The target is a DinB family protein from a Spirochaetaceae bacterium, possibly one domain of it: MTFKEYILHQLREMKRELSFSIDGVDTEDMFSFEPVGHWPVGWIAEHCTQVADKFLIAPFHGSQMLEYADQVQNWTTREPKPGDSYPTPAEISRRWEEVADKIIDTVGAMSDQDLQASPGPEPYVHSILRVINHTNSHLRSLWCILGERRVDHKWEDQKPFLA

The starting binder is a 75-residue minibinder: MRKRITRKEFEKLQKEADEVDNRVMEFLFDFYDNRDSYTEEEYKELKKKLKKLVKEQDKIQRKLIKIYREITKKR

Co-folded model of the target and the binder:
Amino acid sequence: MTFKEYILHQLREMKRELSFSIDGVDTEDMFSFEPVGHWPVGWIAEHCTQVADKFLIAPFHGSQMLEYADQVQNWTTREPKPGDSYPTPAEISRRWEEVADKIIDTVGAMSDQDLQASPGPEPYVHSILRVINHTNSHLRSLWCILGERRVDHKWEDQKPFLA
Amino acid sequence: MRKRITRKEFEKLQKEADEVDNRVMEFLFDFYDNRDSYTEEEYKELKKKLKKLVKEQDKIQRKLIKIYREITKKR
């Protein structure tokens, strides 16, 4: 396993895991503020999509691929609240997959020199690894919320993700 | 039902997973920042180190998925 092969594996797993976690989640479970202490699953998914788009697509391709609600992209100054508008659950899933696929295609075509280039404030490979970690951390919070809401996903038996 | 105990265990594993993820990230930052500096033998040892870290990530991930499935079950 090369180090780039590891990175591509992690990007593909990041895409797959978030997609599976929100697959079939209905509107109530997607946008509930229950249990307390969390922002909704749908916000988390859109936030992960926006962070990946902002830091991995925009610096390399010139702009974000998608448009985002204010509470998603400006959350530090405008927190999500009940009644906020979102794409539908199906659209949230599709939007995530489109952004993730664009990133995987982009990274798959890169040389090691491209990965080490700095189209933004740091080497692009640094941004990739930060986004992978950010998404995986949010994914675990999302699992906790869905688990407490008793949203049953029919996960296939998981094997270690070693290359 | 052990919902509170399960949530507390899950959150502890979230912190452990974040810590392992950060160690992998810092390892790969250092690798790419110094990519041209390694001998073939050093490169071989770096690949072994990455494999060990990935095994640690996979262990924590599997535990988290198991606990998530227990949280979703009704008893």

The site is mostly helical, and the binder meets it with two helices. At one end, binder L28, F31 and Y32 gather around target F3. In the middle, binder D18 and D21 form salt bridges with target R140. At the other end, the second helix lies against target W143 and G147. All structures and binding effects here are computed estimates that only experiments could confirm. Each candidate makes one change to the baseline, the best design so far.

Q: Binder A17, in the first helix, packs against target R140. Is A17D a gain or a loss for binding?

A: Seemingly a large loss, with no reliable pose predicted. Aspartate could in principle pair with arginine, but it may not fit here, and it adds charge beside the binder's acidic D18 and D21.

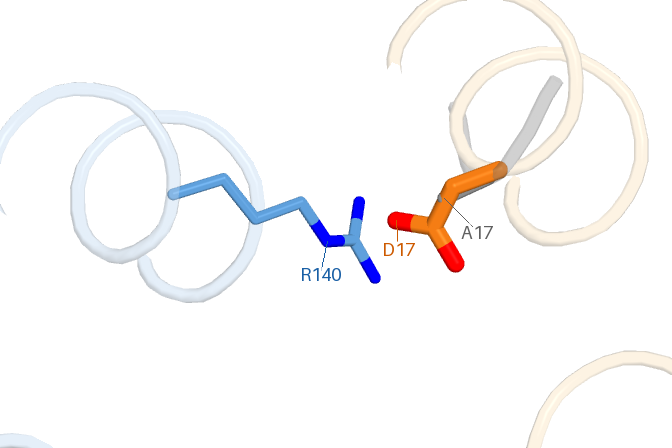
A17D overlaid on the earlier pose near target R140, with the old side chain gray, the new one orange and target residues blue. The close-ups each come from a single predicted structure, whose polar contacts are dashed; a bond that most other predictions lack is treated as absent in the text.

Q: Binder Y43, in the loop between the helices, only grazes target F3. How does binding shift, if at all, with Y43P?

A: It is predicted to shift upward, and this candidate becomes the baseline. Proline makes no lasting target contact, but neighboring E42 now packs against target T2 and F3 and hydrogen-bonds to the F3 backbone. Binder R35 loses its hydrogen bond to target Q116. Proline restricts the backbone, which may hold E42 in place.

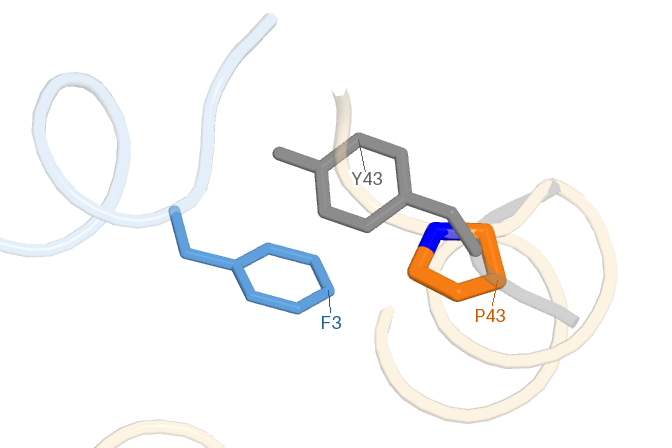
Y43P beside target F3.

Q: Binder D33, late in the first helix, hydrogen-bonds to target H126. Does D33Y impair binding?

A: Yes, severely, in the prediction. Tyrosine finds no stable partner, and binder R7 also loses its hydrogen bond to target H38, though binder F10 gains contact with target R140. A short carboxylate probably meets the histidine in a way a bulky ring cannot.

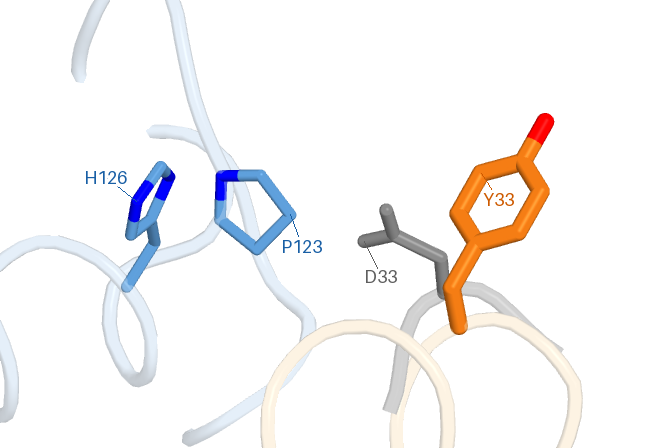
D33Y with target P123 and H126.

Q: Binder R62, in the second helix, has no persistent target contact in the baseline. Would you call R62Y a gain or a loss?

A: Seemingly neither; the prediction is a wash, so R62 stays. Tyrosine is equally unengaged, which likely explains the tolerance. A new salt bridge between binder R69 and target D157 brings no evident benefit.

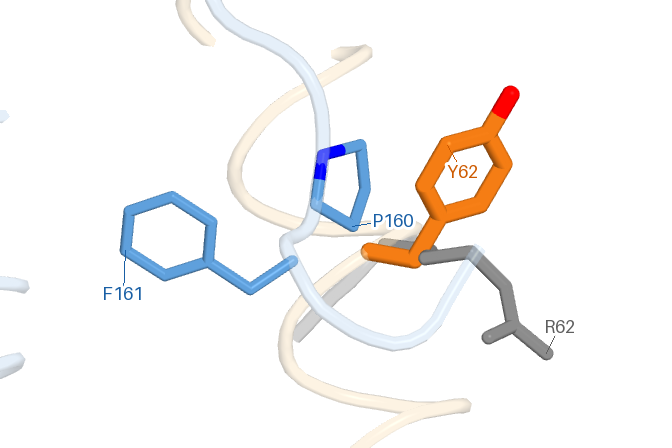
R62Y near target P160 and F161.

Q: Binder F10, in the first helix, rests on target C144. Which way does binding move with F10L?

A: It is not predicted to move, and the baseline stands. Leucine only brushes C144. Binder R7 and Q14 lose hydrogen bonds to target H38 and S141, while Q14 and Y68 gain them to the target R140 backbone. These trades may cancel out.

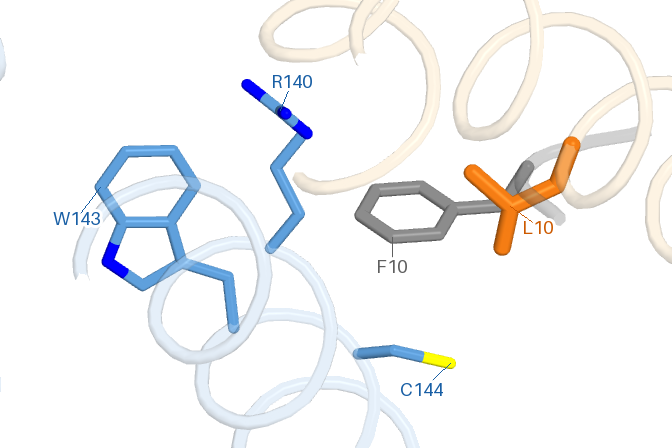
F10L with target R140, W143 and C144.

Q: Binder L46, in the second helix, lies against target F3. Does L46M weaken binding?

A: No; predicted binding is left intact, and L46 stays. Methionine covers the same ring, suggesting that either hydrophobic side chain serves.

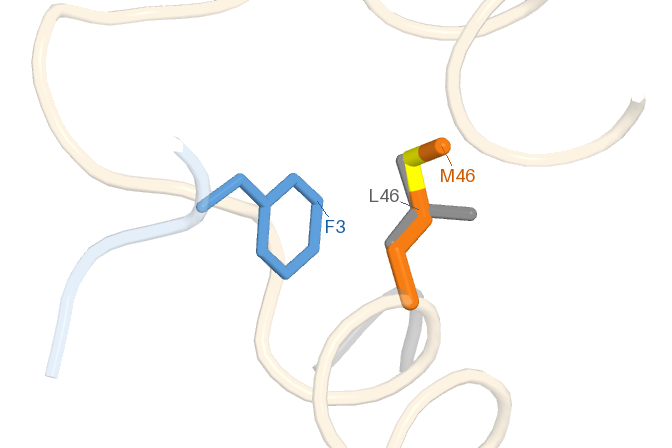
L46M beside target F3.

Q: Binder E11, in the first helix, just skims target H38. Is E11V a gain or a loss?

A: Seemingly a wash in the model, so it is not kept. Valine gives up a contact that was probably worth little. Far away, binder D58 engages target F161, with no net effect.

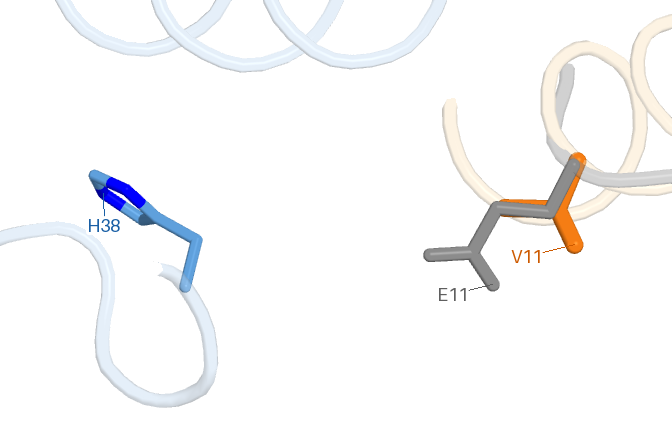
E11V near target H38.

Q: Binder V54, in the second helix, packs against target Y6. How does binding respond to V54F?

A: It is predicted to fall steeply, and no dependable pose emerges. Two aromatic rings can stack well, but a space that suits valine probably cannot hold phenylalanine.

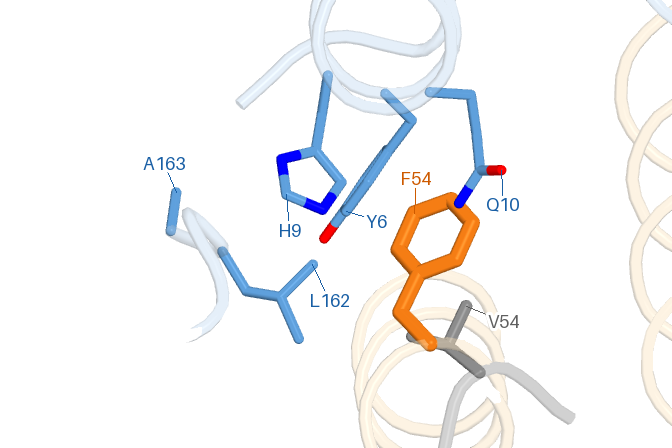
V54F among target Y6, H9, Q10, L162 and A163.

Q: Binder T72, at the end of the second helix, touches target G147. Does T72V impair binding?

A: No; predicted binding holds level, and T72 stays. Valine, similar in shape but nonpolar, keeps G147 and also reaches target R150, V151 and D152. Touching more residues need not make a better design.

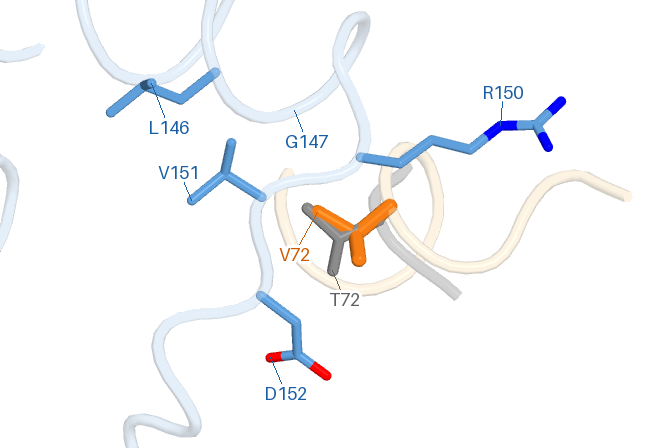
T72V with target G147, R150, V151 and D152.

Q: Binder F29, in the first helix, packs against target H126, L129 and R130. Is F29M a gain or a loss?

A: Seemingly neither, by the computation, and the baseline is unchanged. Methionine lets go of L129 but keeps the other two, so a flexible hydrophobic chain appears to substitute for the ring.

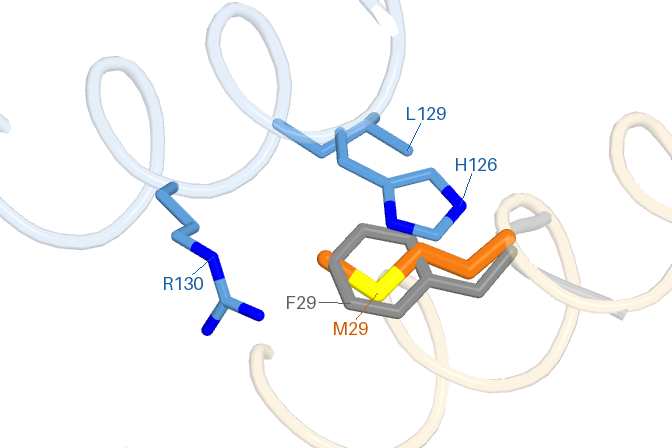
F29M with target H126, L129 and R130.

Q: Binder R35, near the end of the first helix, forms a salt bridge with target D112 and leans on Q116. How does R35K shift binding, if at all?

A: No shift is predicted, so R35 stays. Lysine preserves both interactions, suggesting that positive charge is what counts. Binder E41 comes near the like-charged target D112, and binder Y32 loses a hydrogen bond to the target K4 backbone, at no apparent net cost.

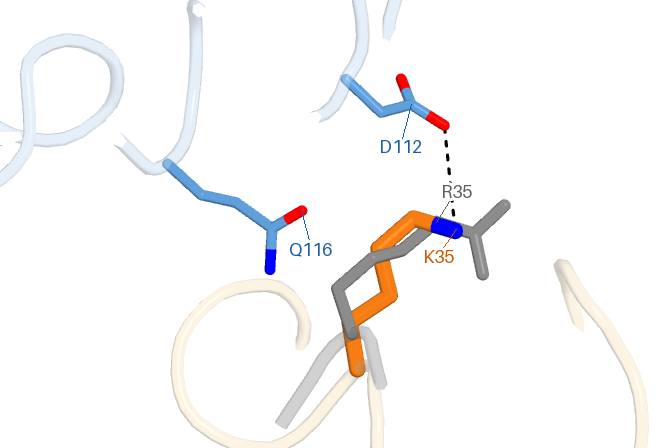
R35K with target D112 and Q116.

Q: Return to binder A17, against target R140. Does A17L impair binding?

A: Yes, predicted binding suffers badly. Leucine still touches R140, but distant binder Y32 loses its packing on target F3. Since an acidic and a hydrophobic replacement both fare poorly, size is the likelier problem: extra bulk may unseat the helix.

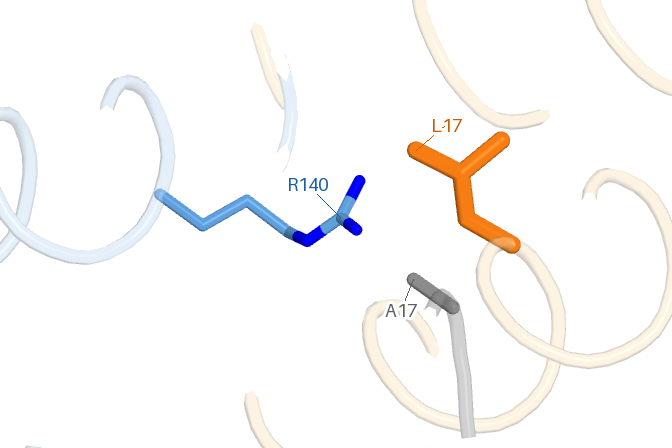
A17L beside target R140.

Q: Binder Y68, in the second helix, packs against target W143, L146, G147 and W155 and hydrogen-bonds to the V151 backbone. Is Y68Q a gain or a loss?

A: Seemingly a wash in the prediction, and it is not adopted. Glutamine keeps the packing except on L146, and hydrogen-bonds to W155 and the W143 backbone, while binder I65 leaves W143. The ring appears dispensable despite its many contacts.

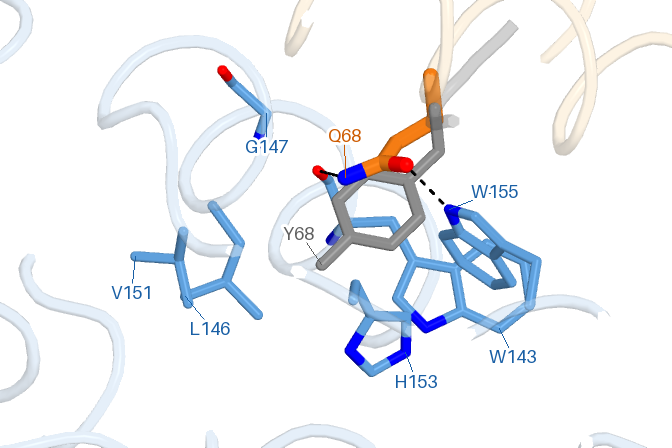
Y68Q with target W143, L146, G147, V151 and W155.

Q: Binder D58, in the second helix, lightly touches target F161 and L162. Where does D58E take binding?

A: Nowhere, as modelled, so D58 stays. The longer acid holds no regular contact, and the old ones were probably too marginal to matter.

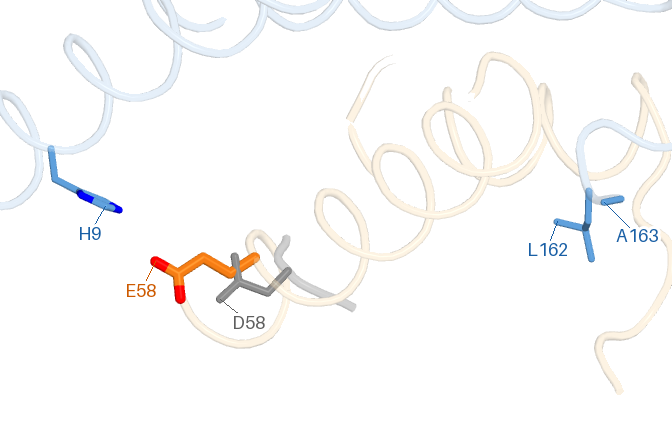
D58E near target H9, L162 and A163.

Q: Binder Q57, in the second helix, hydrogen-bonds to target Y6. Does Q57Y hurt binding?

A: Yes, the predicted damage is large, and the model settles on no convincing pose. Tyrosine can hydrogen-bond too, but its rigid ring likely crowds Y6, much as phenylalanine may at position 54.

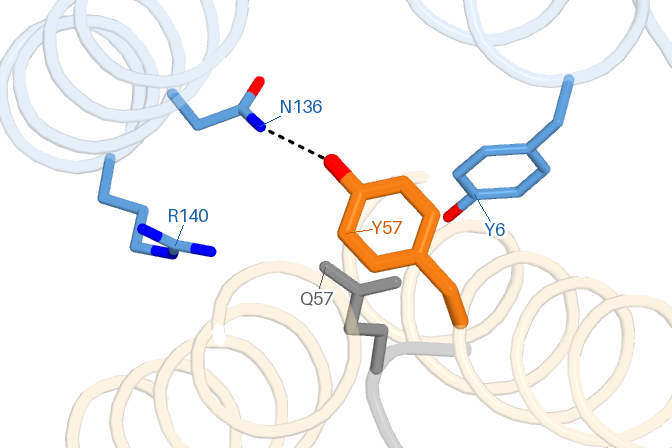
Q57Y with target Y6, N136 and R140.

Q: Consider binder Y68 again, spread over target W143, L146, G147 and W155 and bonded to the V151 backbone. Is Y68S a gain or a loss?

A: Seemingly a gain in predicted binding, and it joins Y43P in the baseline. Serine touches only W143, and the pose shifts. Binder R7 now packs on target W155, F10 on target W143, and I65 on target E17. In exchange, binder L50 leaves target Y6, Q61 leaves W143, and Y32 loses its bond to the K4 backbone. A small side chain may permit a better seating that tyrosine and glutamine are both too long to allow.

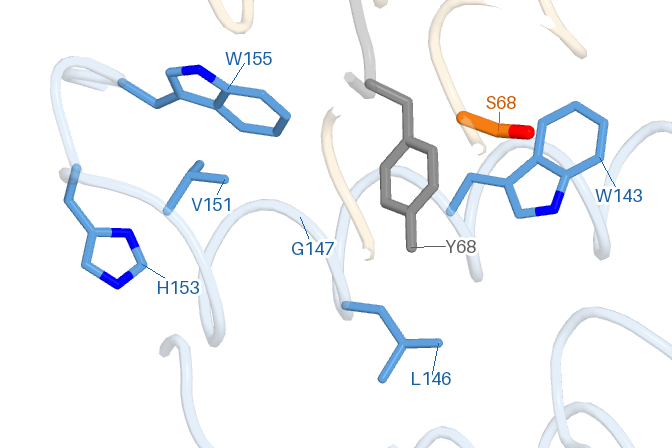
Y68S with target W143, L146, G147, V151 and W155.

Q: In this new pose, binder A17 still sits against target R140. How does binding shift with A17Y?

A: It is predicted to drop sharply, with no trustworthy pose. All three larger replacements fare badly, which supports a tight limit on space here.

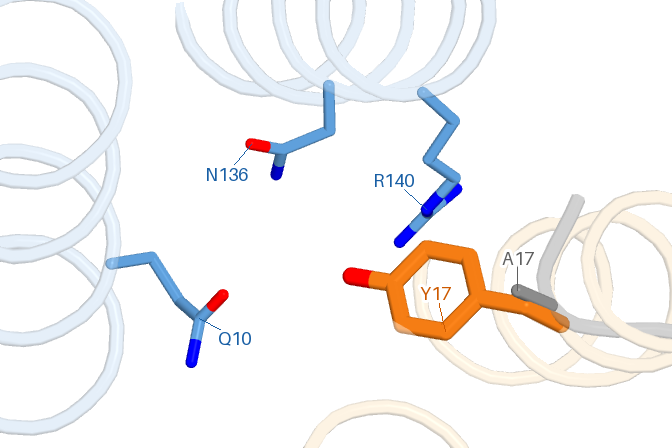
A17Y overlaid on the earlier pose, with target Q10, N136 and R140.

Q: Binder F31, in the first helix, packs against target F3. Does F31Y impair binding?

A: No; it is expected to remain intact, and F31 stays. The ring keeps its contact, and the added hydroxyl seems neither to help nor to interfere.

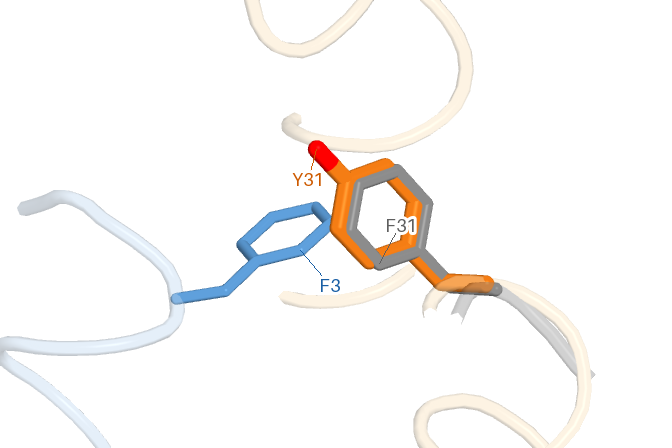
F31Y beside target F3.

The best design overall carries Y43P and Y68S, and is predicted to bind better than the start, with a confidently modelled interface: MRKRITRKEFEKLQKEADEVDNRVMEFLFDFYDNRDSYTEEEPKELKKKLKKLVKEQDKIQRKLIKISREITKKR

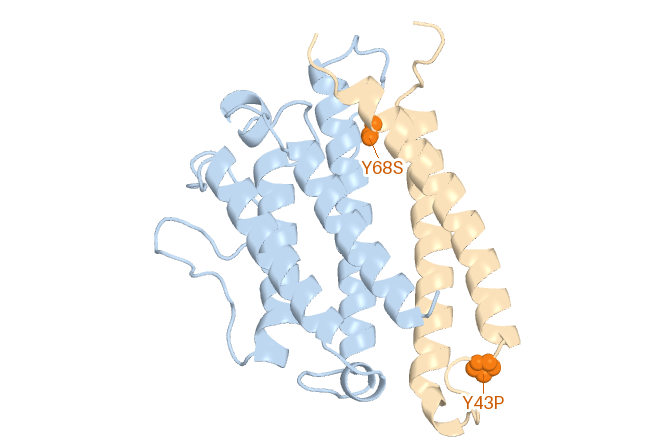
The final complex, with the target pale blue, the binder pale orange and the changed side chains as orange spheres.

What does this target want from a binder? The predictions favor a hydrophobic cover for target F3, Y6 and L129, supplied by binder V24, M25, F27, L28, F29, F31, Y32 and L50. Methionine is tolerated at 29 and tyrosine at 31. Proline at 43 is favored, apparently because it helps E42 reach target F3.

Around target R140, the modelled interface uses the acids D18 and D21, which were never varied, beside a small alanine at 17. The predictions also favor keeping D33 for target H126, and a compact V54 and hydrogen-bonding Q57 for target Y6. Either arginine or lysine at 35 suits target D112. Near target W143, they favor a small serine at 68, with binder F10, I65 and T72 sharing the packing.

The changes to avoid, by these predictions, are larger residues at 17 and aromatic rings at 33, 54 and 57. The replacements tried at the lightly engaged positions 11, 58 and 62 make little difference.